Ranking antibody Fv variants against an HMA domain-containing protein

The target is an HMA domain-containing protein from Alicyclobacillaceae, possibly just one domain of it: MSIANILIRKAAADEVRSVSTALNALSGVERAVVDLSTNRISVEFEDDVVNLNQLRKTVQAHGIDVLSEWKEPF

The starting Fv, numbered sequentially along each chain: VH: QITLKESGPTLVKPTQTLTLTCTVSGFSVEWFGIHWIRQPPGKALEWLGVILFFDKKYYNAAFMSRLTITKDNSKNQVVLTMNNMDPVDTATYYCARMIEGSTAFEYWGQGTLVTVSS VL: DIQMTQSPSSLSASVGDRVTITCKASQDIDKKLAWYQQKPGKAPKLLIYDASTRLTGVPDRFSGSGYGTDFTFTISSLQPEDIATYFCQQSGGGTVTFGQGTKLEIK

This is the structural model for those sequences.
């Protein structure tokens, strides 16, 4: 299990709910949560099922600009 | 604005358990990992471990048998517990947070001296 | 268990000199390398991350470069306030490790 962080532009609550639902529905995603105070999405996922690029594309498909993305180094 | 502060300073005896508390202001420990890093006098920094969001914990293999990191989101605090202390564990202990967008440490506590001596 | 080897261990230079410090990683760490300044009794201060990105507020005289295993930190024109120990840190190999440091003194 890996953990990804995705920094996004300021988003509306409806956008947040939409993207959170979509990420949590992806095969290989254990958990995805959005912190509005920091505009960050944190995703726990299985690297061999889903990758960082797919996570980023899911966020972008909901009309949310991704400013940066990174994995925890562990 | 963003601050981290370690409890202490602390004197412990060999074999005793060290407990350090990092009190955080300006961001939530629920959403940011808090790392523990130590520096023996005159020596290199040593990464000890981290507690991340989702309560995921990662420990340096050299310490993992005696190291526990926990947190209390309501108090915005992270606690380091290290068992079976030895004089070689004498060091300045830091809590730290990584920069957003990378894996470098932008925010550090001032450090707390832990002395392990009879 | 990625080892970081820093060179030199100590360095003495004059104000205005160009200072170069290197770190070598025992394995490829991409660009996951940071540089810190530490003065006695103080916590480390982040200068450079991702090998070459200078933290906001860090003077232009500090720079970093490198990729893979070989990394360089440069002070283009040494100032009196730059007396410190400098460390690298890797985060590209599934762990976090620090270099042993370079103690910088002014002649």
């Amino acid at each position: 299990m890996s953990i990804a962080n995705i920094l996004i532009r300021k988003a509306a609550a409806d956008e947040v709910r939409s993207v959170s639902t979509a990420l949590n529905a992806l095969s290989g995603v254990e958990r995805a949560v959005v912190d509005l105070s920091t505009n960050r999405i944190s995703v726990e996922f299985e690297d061999d099922v889903v990758n960082l690029n797919q996570l980023r594309k899911t966020v972008q498909a909901h009309g949310i600009d991704v400013l940066s993305e990174w994995k925890e180094p562990f | 604005q963003i601050t981290l502060k370690e409890s202490g300073p602390t004197l412990v005896k060999p074999t005793q358990t060290l407990t350090l508390t990092c009190t955080v202001s300006g961001f939530s420990v629920e959403w940011f990992g808090i790392h523990w890093i130590r520096q023996p006098p005159g020596k290199a920094l040593e990464w000890l471990g981290v507690i991340l969001f989702f309560d995921k914990k990662y420990y340096n293999a050299a310490f993992m048998s005696r190291l526990t990191i926990t947190k209390d989101n309501s108090k915005n605090q992270v606690v380091l517990t290290m068992n079976n202390m030895d004089p070689v564990d004498t060091a300045t202990y830091y809590c730290a947070r990584m920069i957003e967008g990378s894996t470098a440490f932008e925010y550090w506590g001032q450090g707390t001296l832990v002395t392990v001596s009879s | 268990d990625i080892q970081m080897t820093q060179s030199p261990s100590s360095l003495s230079a004059s104000v205005g000199d160009r200072v170069t410090i290197t770190c070598k990683a025992s394995q490829d760490i991409d660009k996951k390398l940071a540089w810190y300044q530490q003065k006695p009794g103080k916590a480390p201060k982040l200068l450079i991350y991702d090998a070459s990105t200078r933290l906001t507020g860090v003077p232009d005289r500090f720079s970093g470069s490198g990729y893979g295993t070989d990394f360089t930190f440069t002070i283009s024109s040494l100032q009196p306030e730059d007396i410190a120990t400098y460390f690298c840190q890797q985060s590209g190999g599934g762990t976090v490790t620090f270099g042993q440091g370079t103690k910088l003194e002014i002649k």

Every structure and binding effect described here is a computational prediction rather than a measurement.

Design 1 combines H:Phe53Asn, L:Gly94Thr and L:Val96Leu (H: and L: mark the binder's heavy and light chains; target residues have no prefix). The predicted effect on binding is about neutral, so the start remains the reference, the best design so far. H:Asn53 trades ring packing against Ile3, Asn5 and Ser42 for hydrogen bonds to Asn5 and Ser42. L:Thr94 loses glycine's backbone hydrogen bond to Pro73, while L:Leu96 stays against Phe74. Gains and losses may cancel.

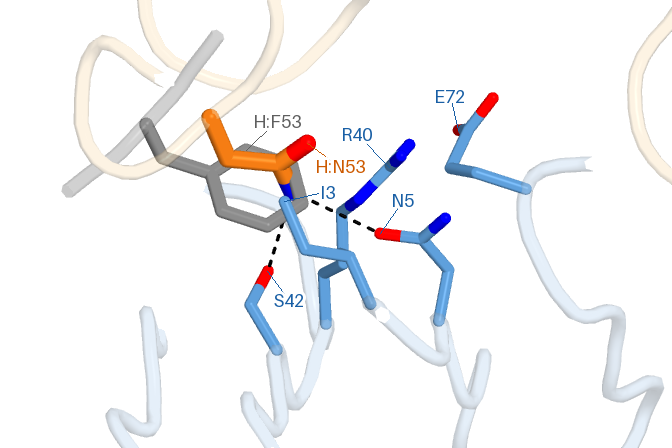
H:Phe53Asn near Ile3, Asn5 and Ser42, with the old side chain gray, the new one orange and target residues blue. These views use one predicted model apiece and draw its polar contacts as dashes; the description keeps to bonds found in a majority of the models.

In design 2, H:His35Gln, H:Leu52Glu and H:Ser102His likely make a far looser binder than the reference. No reliable pose emerges, so only the old contacts offer clues: H:His35 rests against Phe74, and H:Leu52 against Glu72, which might repel an incoming glutamate.

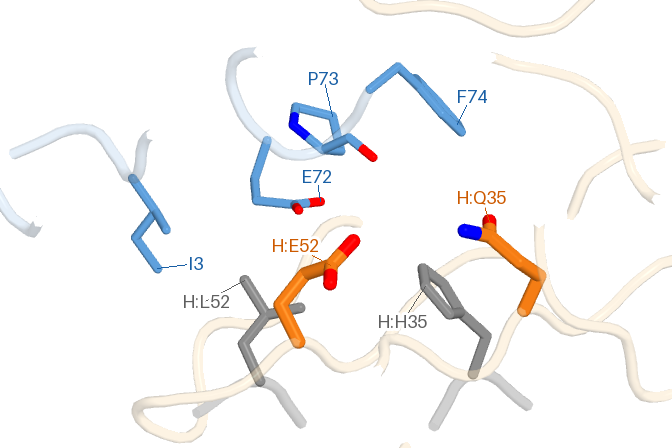
H:Leu52Glu and H:His35Gln with Ile3, Glu72, Pro73 and Phe74.

Design 3, H:Glu100Asp, ranks above the reference for predicted binding and replaces it. This CDR-H3 residue keeps its contact with Trp70 and gains a salt bridge to Arg40. The shorter side chain probably places the same charge better, enough to outweigh the loss of backbone hydrogen bonds from H:Trp31 to Arg40 and L:Gly94 to Pro73.

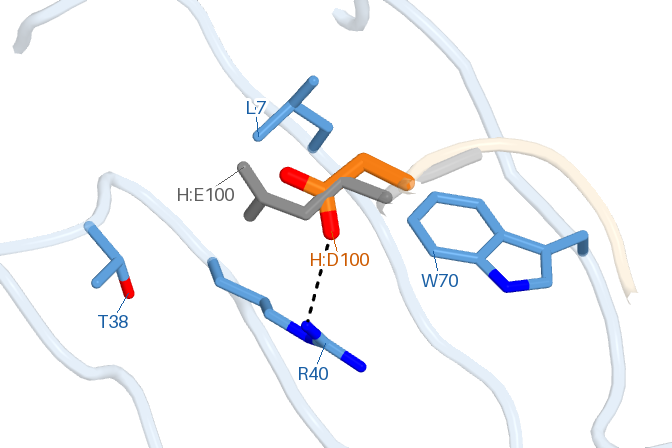
H:Glu100Asp with Leu7, Thr38, Arg40 and Trp70.

Design 4, with H:Phe53Pro and L:Val96Ile, is expected to bind far more avidly than the reference, and both edits carry forward. Proline only grazes Ile3 and Ser42, where the ring used to sit, but its CDR-H2 neighbors H:Leu52 and H:Phe54 now reach Ile3. L:Ile96 keeps the contact with Phe74. Proline may stiffen the loop and isoleucine may fit more snugly, though neither is tested alone. The same Ile3 contacts appear in design 1 without a net gain.

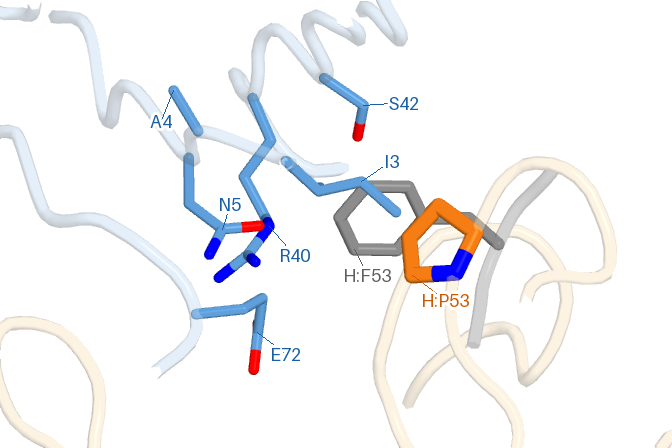
H:Phe53Pro with Ile3, Asn5 and Ser42.

Design 5 carries H:Phe54Leu, H:Met98His and L:Gly94Tyr, and the computed effect is strongly negative. H:Leu54 touches the same strand residues as phenylalanine, including Ile3, Arg31 and Val33, and adds a backbone hydrogen bond to Arg31. H:His98 hydrogen-bonds to Glu72, L:Tyr94 stays peripheral, and H:Thr103 leaves Pro73. These contacts don't readily explain the drop, although a flat ring may cover the strands better than leucine.

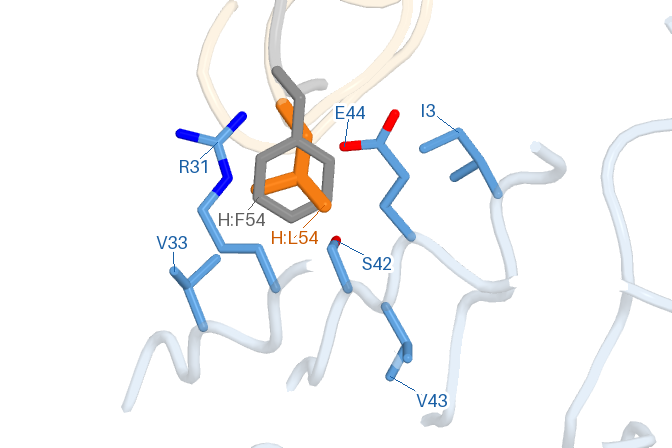
H:Phe54Leu with Ile3, Arg31, Val33 and Glu44.

In design 6, H:Leu52Val and H:Tyr58Arg are predicted to make a much looser binder. H:Val52 still meets Ile3 and Glu72, and H:Arg58 still meets Phe74, but H:Lys56 now lies near the like-charged Arg31. Extra positive charge in CDR-H2 may be unwelcome.

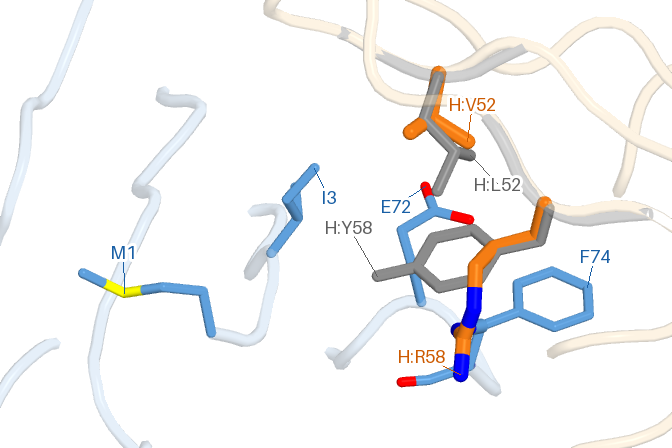
H:Leu52Val and H:Tyr58Arg with Met1, Ile3, Glu72 and Phe74.

Design 7, combining H:Phe32Leu, H:Asp100Leu and H:Gly101Tyr, ranks below the reference for predicted binding. H:Leu100 and H:Tyr101 both settle against Leu7, but the salt bridge to Arg40 is gone, and H:Leu32 gives up Thr38. The added hydrophobic contact apparently doesn't repay those losses.

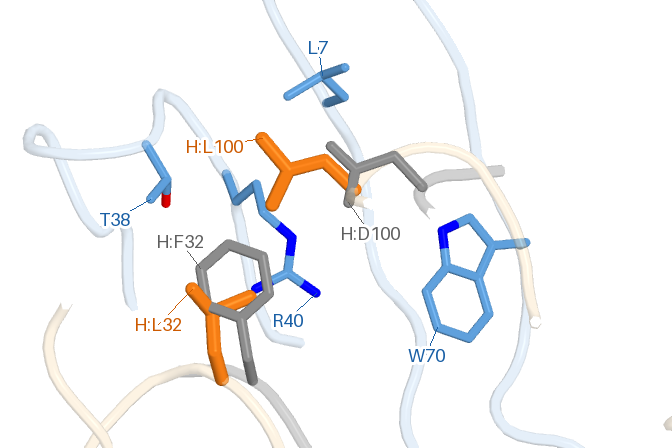
H:Asp100Leu and H:Phe32Leu with Leu7, Thr38, Arg40 and Trp70.

Design 8, with H:Phe32Tyr, H:Gly101Phe and H:Thr103Gln, is expected to bind far less avidly than the reference. H:Tyr32 keeps Thr38 and Arg40, H:Phe101 hardly reaches the target, and H:Gln103 keeps Pro73 while adding a hydrogen bond to the Lys71 backbone. The contacts show no obvious cause. Both this design and design 7 replace H:Gly101, whose flexibility may matter to the loop, but both also alter H:Phe32.

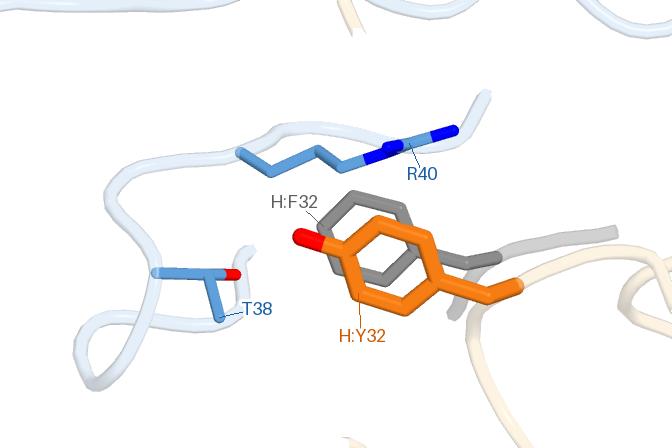
H:Phe32Tyr with Thr38 and Arg40.

Design 9 is H:Trp31Phe alone, and its predicted effect is roughly neutral, so the reference stands. The smaller CDR-H1 ring still covers Val33 and Asp35, losing Ser42 but restoring the backbone hydrogen bond to Arg40. Tryptophan's extra bulk seems dispensable.

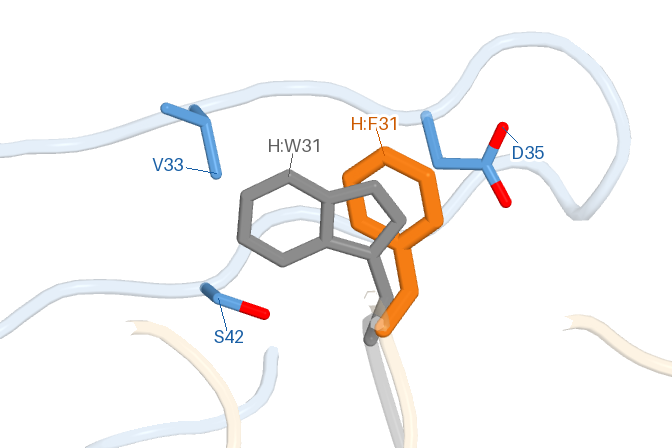
H:Trp31Phe with Val33, Asp35 and Ser42.

In design 10, H:Trp31Thr is predicted to make a looser binder than the reference. Threonine hydrogen-bonds to Asp35 and also restores the backbone bond to Arg40, yet loses Val33 as well as Ser42. Set beside design 9, this suggests that covering the hydrophobic Val33 is worth more than an extra polar contact.

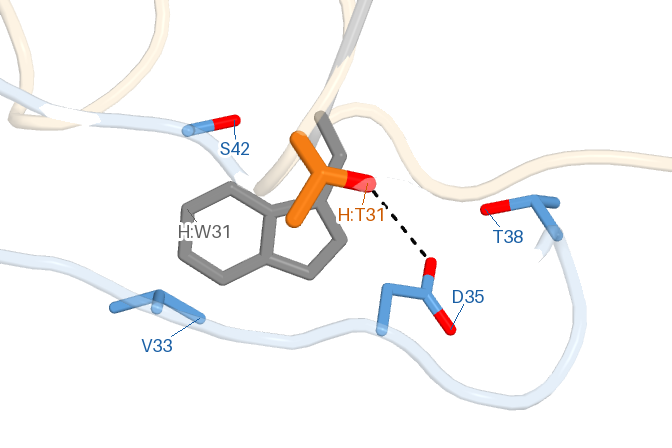
H:Trp31Thr with Val33, Asp35, Thr38 and Ser42.

Design 11, H:Tyr58Arg alone, ranks far below the reference in computed binding. Arginine lies against Phe74 as tyrosine does, so the penalty may come from putting a long, charged side chain there, which is costly to shield from water. This edit alone could account for design 6.

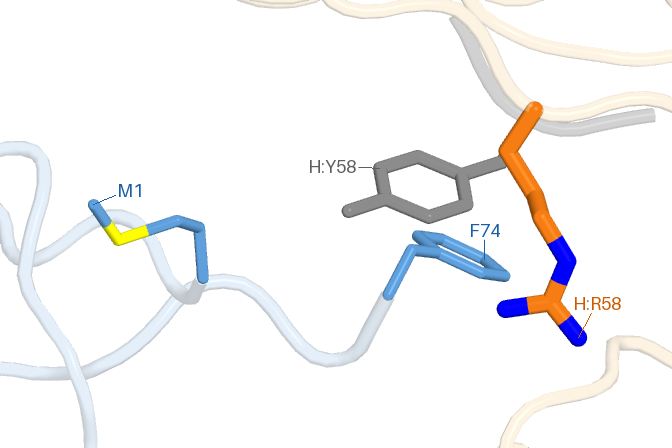
H:Tyr58Arg with Met1 and Phe74.

Design 12, the H:Lys56Asp mutant, is expected to bind much less avidly than the reference. Lysine lies along Ile3 and forms a salt bridge with Glu44. Aspartate does neither and puts a negative charge beside Glu44, so repulsion probably compounds the loss.

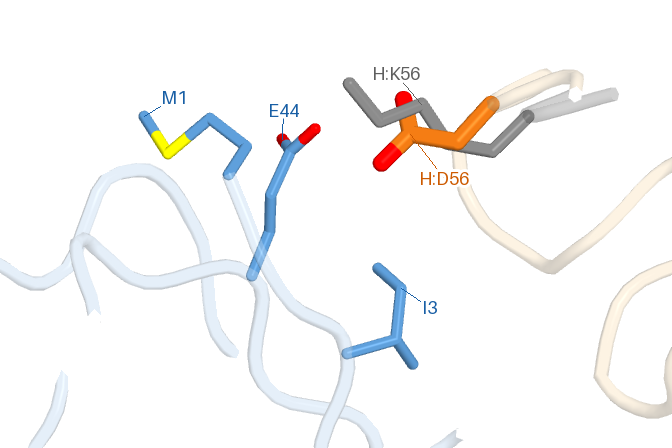
H:Lys56Asp with Met1, Ile3 and Glu44.

Design 13 pairs H:Lys56Arg with H:Tyr58Arg, and the modelled effect is strongly negative. H:Arg56 preserves the Ile3 contact and Glu44 salt bridge and adds a hydrogen bond to the Met1 backbone, while H:Arg58 stays on Phe74. Since H:Tyr58Arg is so costly alone, all we learn about H:Lys56Arg is that it doesn't rescue it.

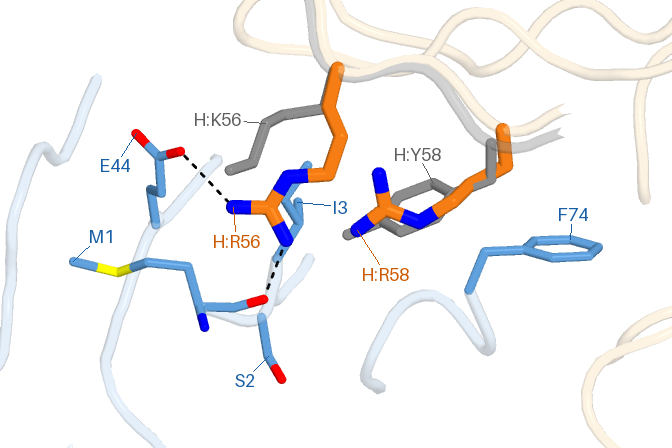
H:Lys56Arg and H:Tyr58Arg with Met1, Ile3, Glu44 and Phe74.

In design 14, L:Thr95Ser is predicted to make the binder neither appreciably tighter nor looser, and it isn't kept. Either small hydroxyl side chain only brushes Pro73 from CDR-L3, so there is probably little at stake.

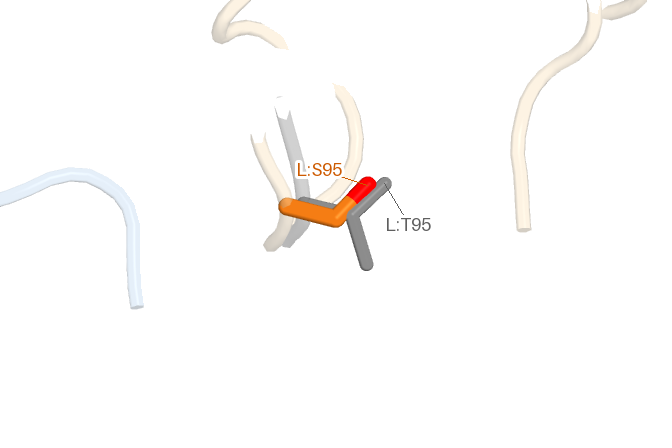
L:Thr95Ser, with no target residue close enough to draw.

Design 15, combining H:Val50Ile, H:Phe54Pro and H:Lys56Asn, ranks far below the reference for predicted binding. Its pose is too uncertain to read new contacts from. The edits add bulk beside Phe74, remove the ring covering the strands and take away the charge paired with Glu44, and any of these could contribute.

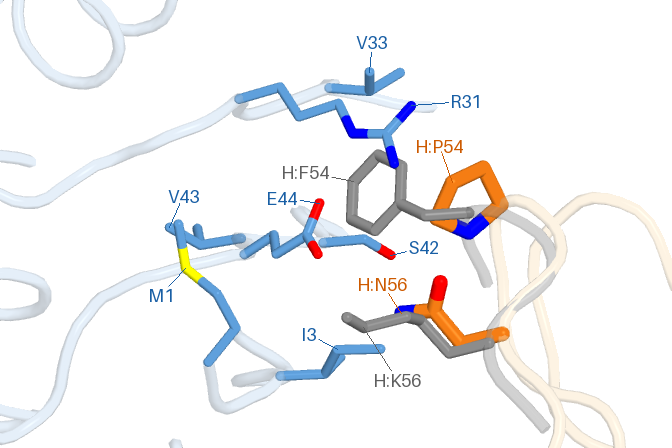
H:Phe54Pro and H:Lys56Asn laid onto the reference pose, with Ile3, Arg31, Val33 and Glu44.

Design 16, with H:Trp31Phe, H:Tyr58Gln and L:Ser91Gly, is expected to bind more avidly than the reference and takes its place. H:Phe31 keeps Val33 and Asp35, trades Ser42 for Val34 and regains the backbone hydrogen bond to Arg40. H:Gln58 stays against Phe74, while L:Gly91 and H:Thr103 let go of Pro73. H:Met98 now meets Phe74, and H:Lys56 hydrogen-bonds to that residue's backbone. The target's tail may be better seated. H:Trp31Phe is neutral alone, which points to the other edits or the combination.

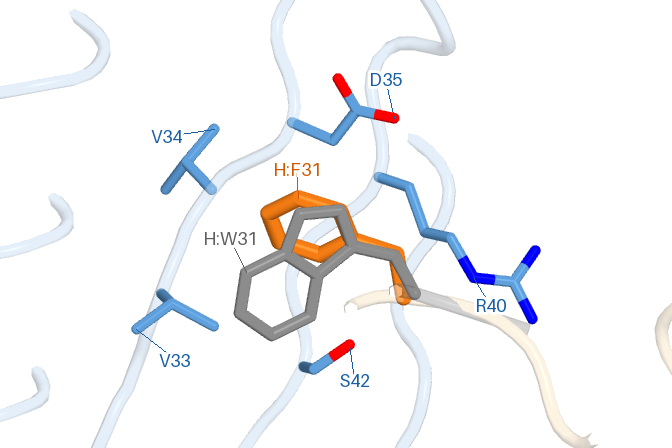
H:Trp31Phe with Val33, Val34, Asp35, Arg40 and Ser42.

Design 16 is the best overall, ranking far above the start in predicted binding. It carries H:Trp31Phe, H:Phe53Pro, H:Tyr58Gln, H:Glu100Asp, L:Ser91Gly and L:Val96Ile: VH: QITLKESGPTLVKPTQTLTLTCTVSGFSVEFFGIHWIRQPPGKALEWLGVILPFDKKQYNAAFMSRLTITKDNSKNQVVLTMNNMDPVDTATYYCARMIDGSTAFEYWGQGTLVTVSS VL: DIQMTQSPSSLSASVGDRVTITCKASQDIDKKLAWYQQKPGKAPKLLIYDASTRLTGVPDRFSGSGYGTDFTFTISSLQPEDIATYFCQQGGGGTITFGQGTKLEIK

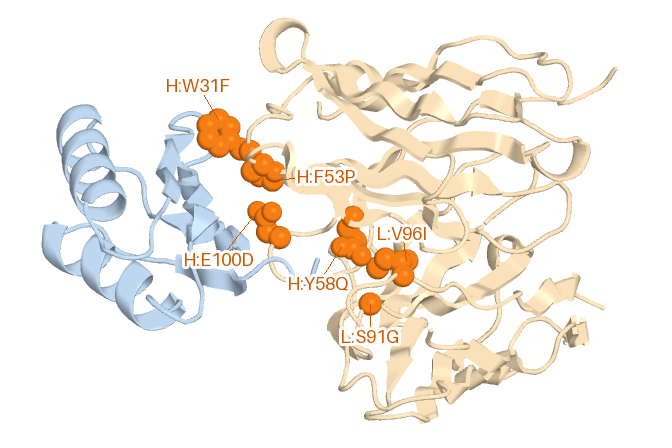
The final complex, with the target pale blue, the binder pale orange and side chains that differ from the start as orange spheres.

The predictions favor a binder that covers the target's strands with nonpolar side chains: aromatic H:Phe31 over Val33, H:Phe54 across Ile3, Arg31 and Val33, and H:Leu52 on Ile3, with proline accepted between those CDR-H2 residues. Arg40 is best served by the short acid H:Asp100, the only improvement isolated by a single edit, with H:Phe32 alongside. Phe74 is enclosed by H:His35, H:Trp47, H:Val50, H:Gln58, H:Met98 and L:Ile96, a nonpolar or neutral lining. A long, positive side chain is favored at H:Lys56, although in the best design it bonds to the Met1 and Phe74 backbones instead of Glu44.

The predictions disfavor arginine at heavy position 58, aspartate at heavy 56 and threonine in place of the ring at heavy 31. Replacing H:Phe32, H:Phe54 or H:Gly101, or putting an acid near Glu72, also looks risky, though that evidence comes only from combined edits.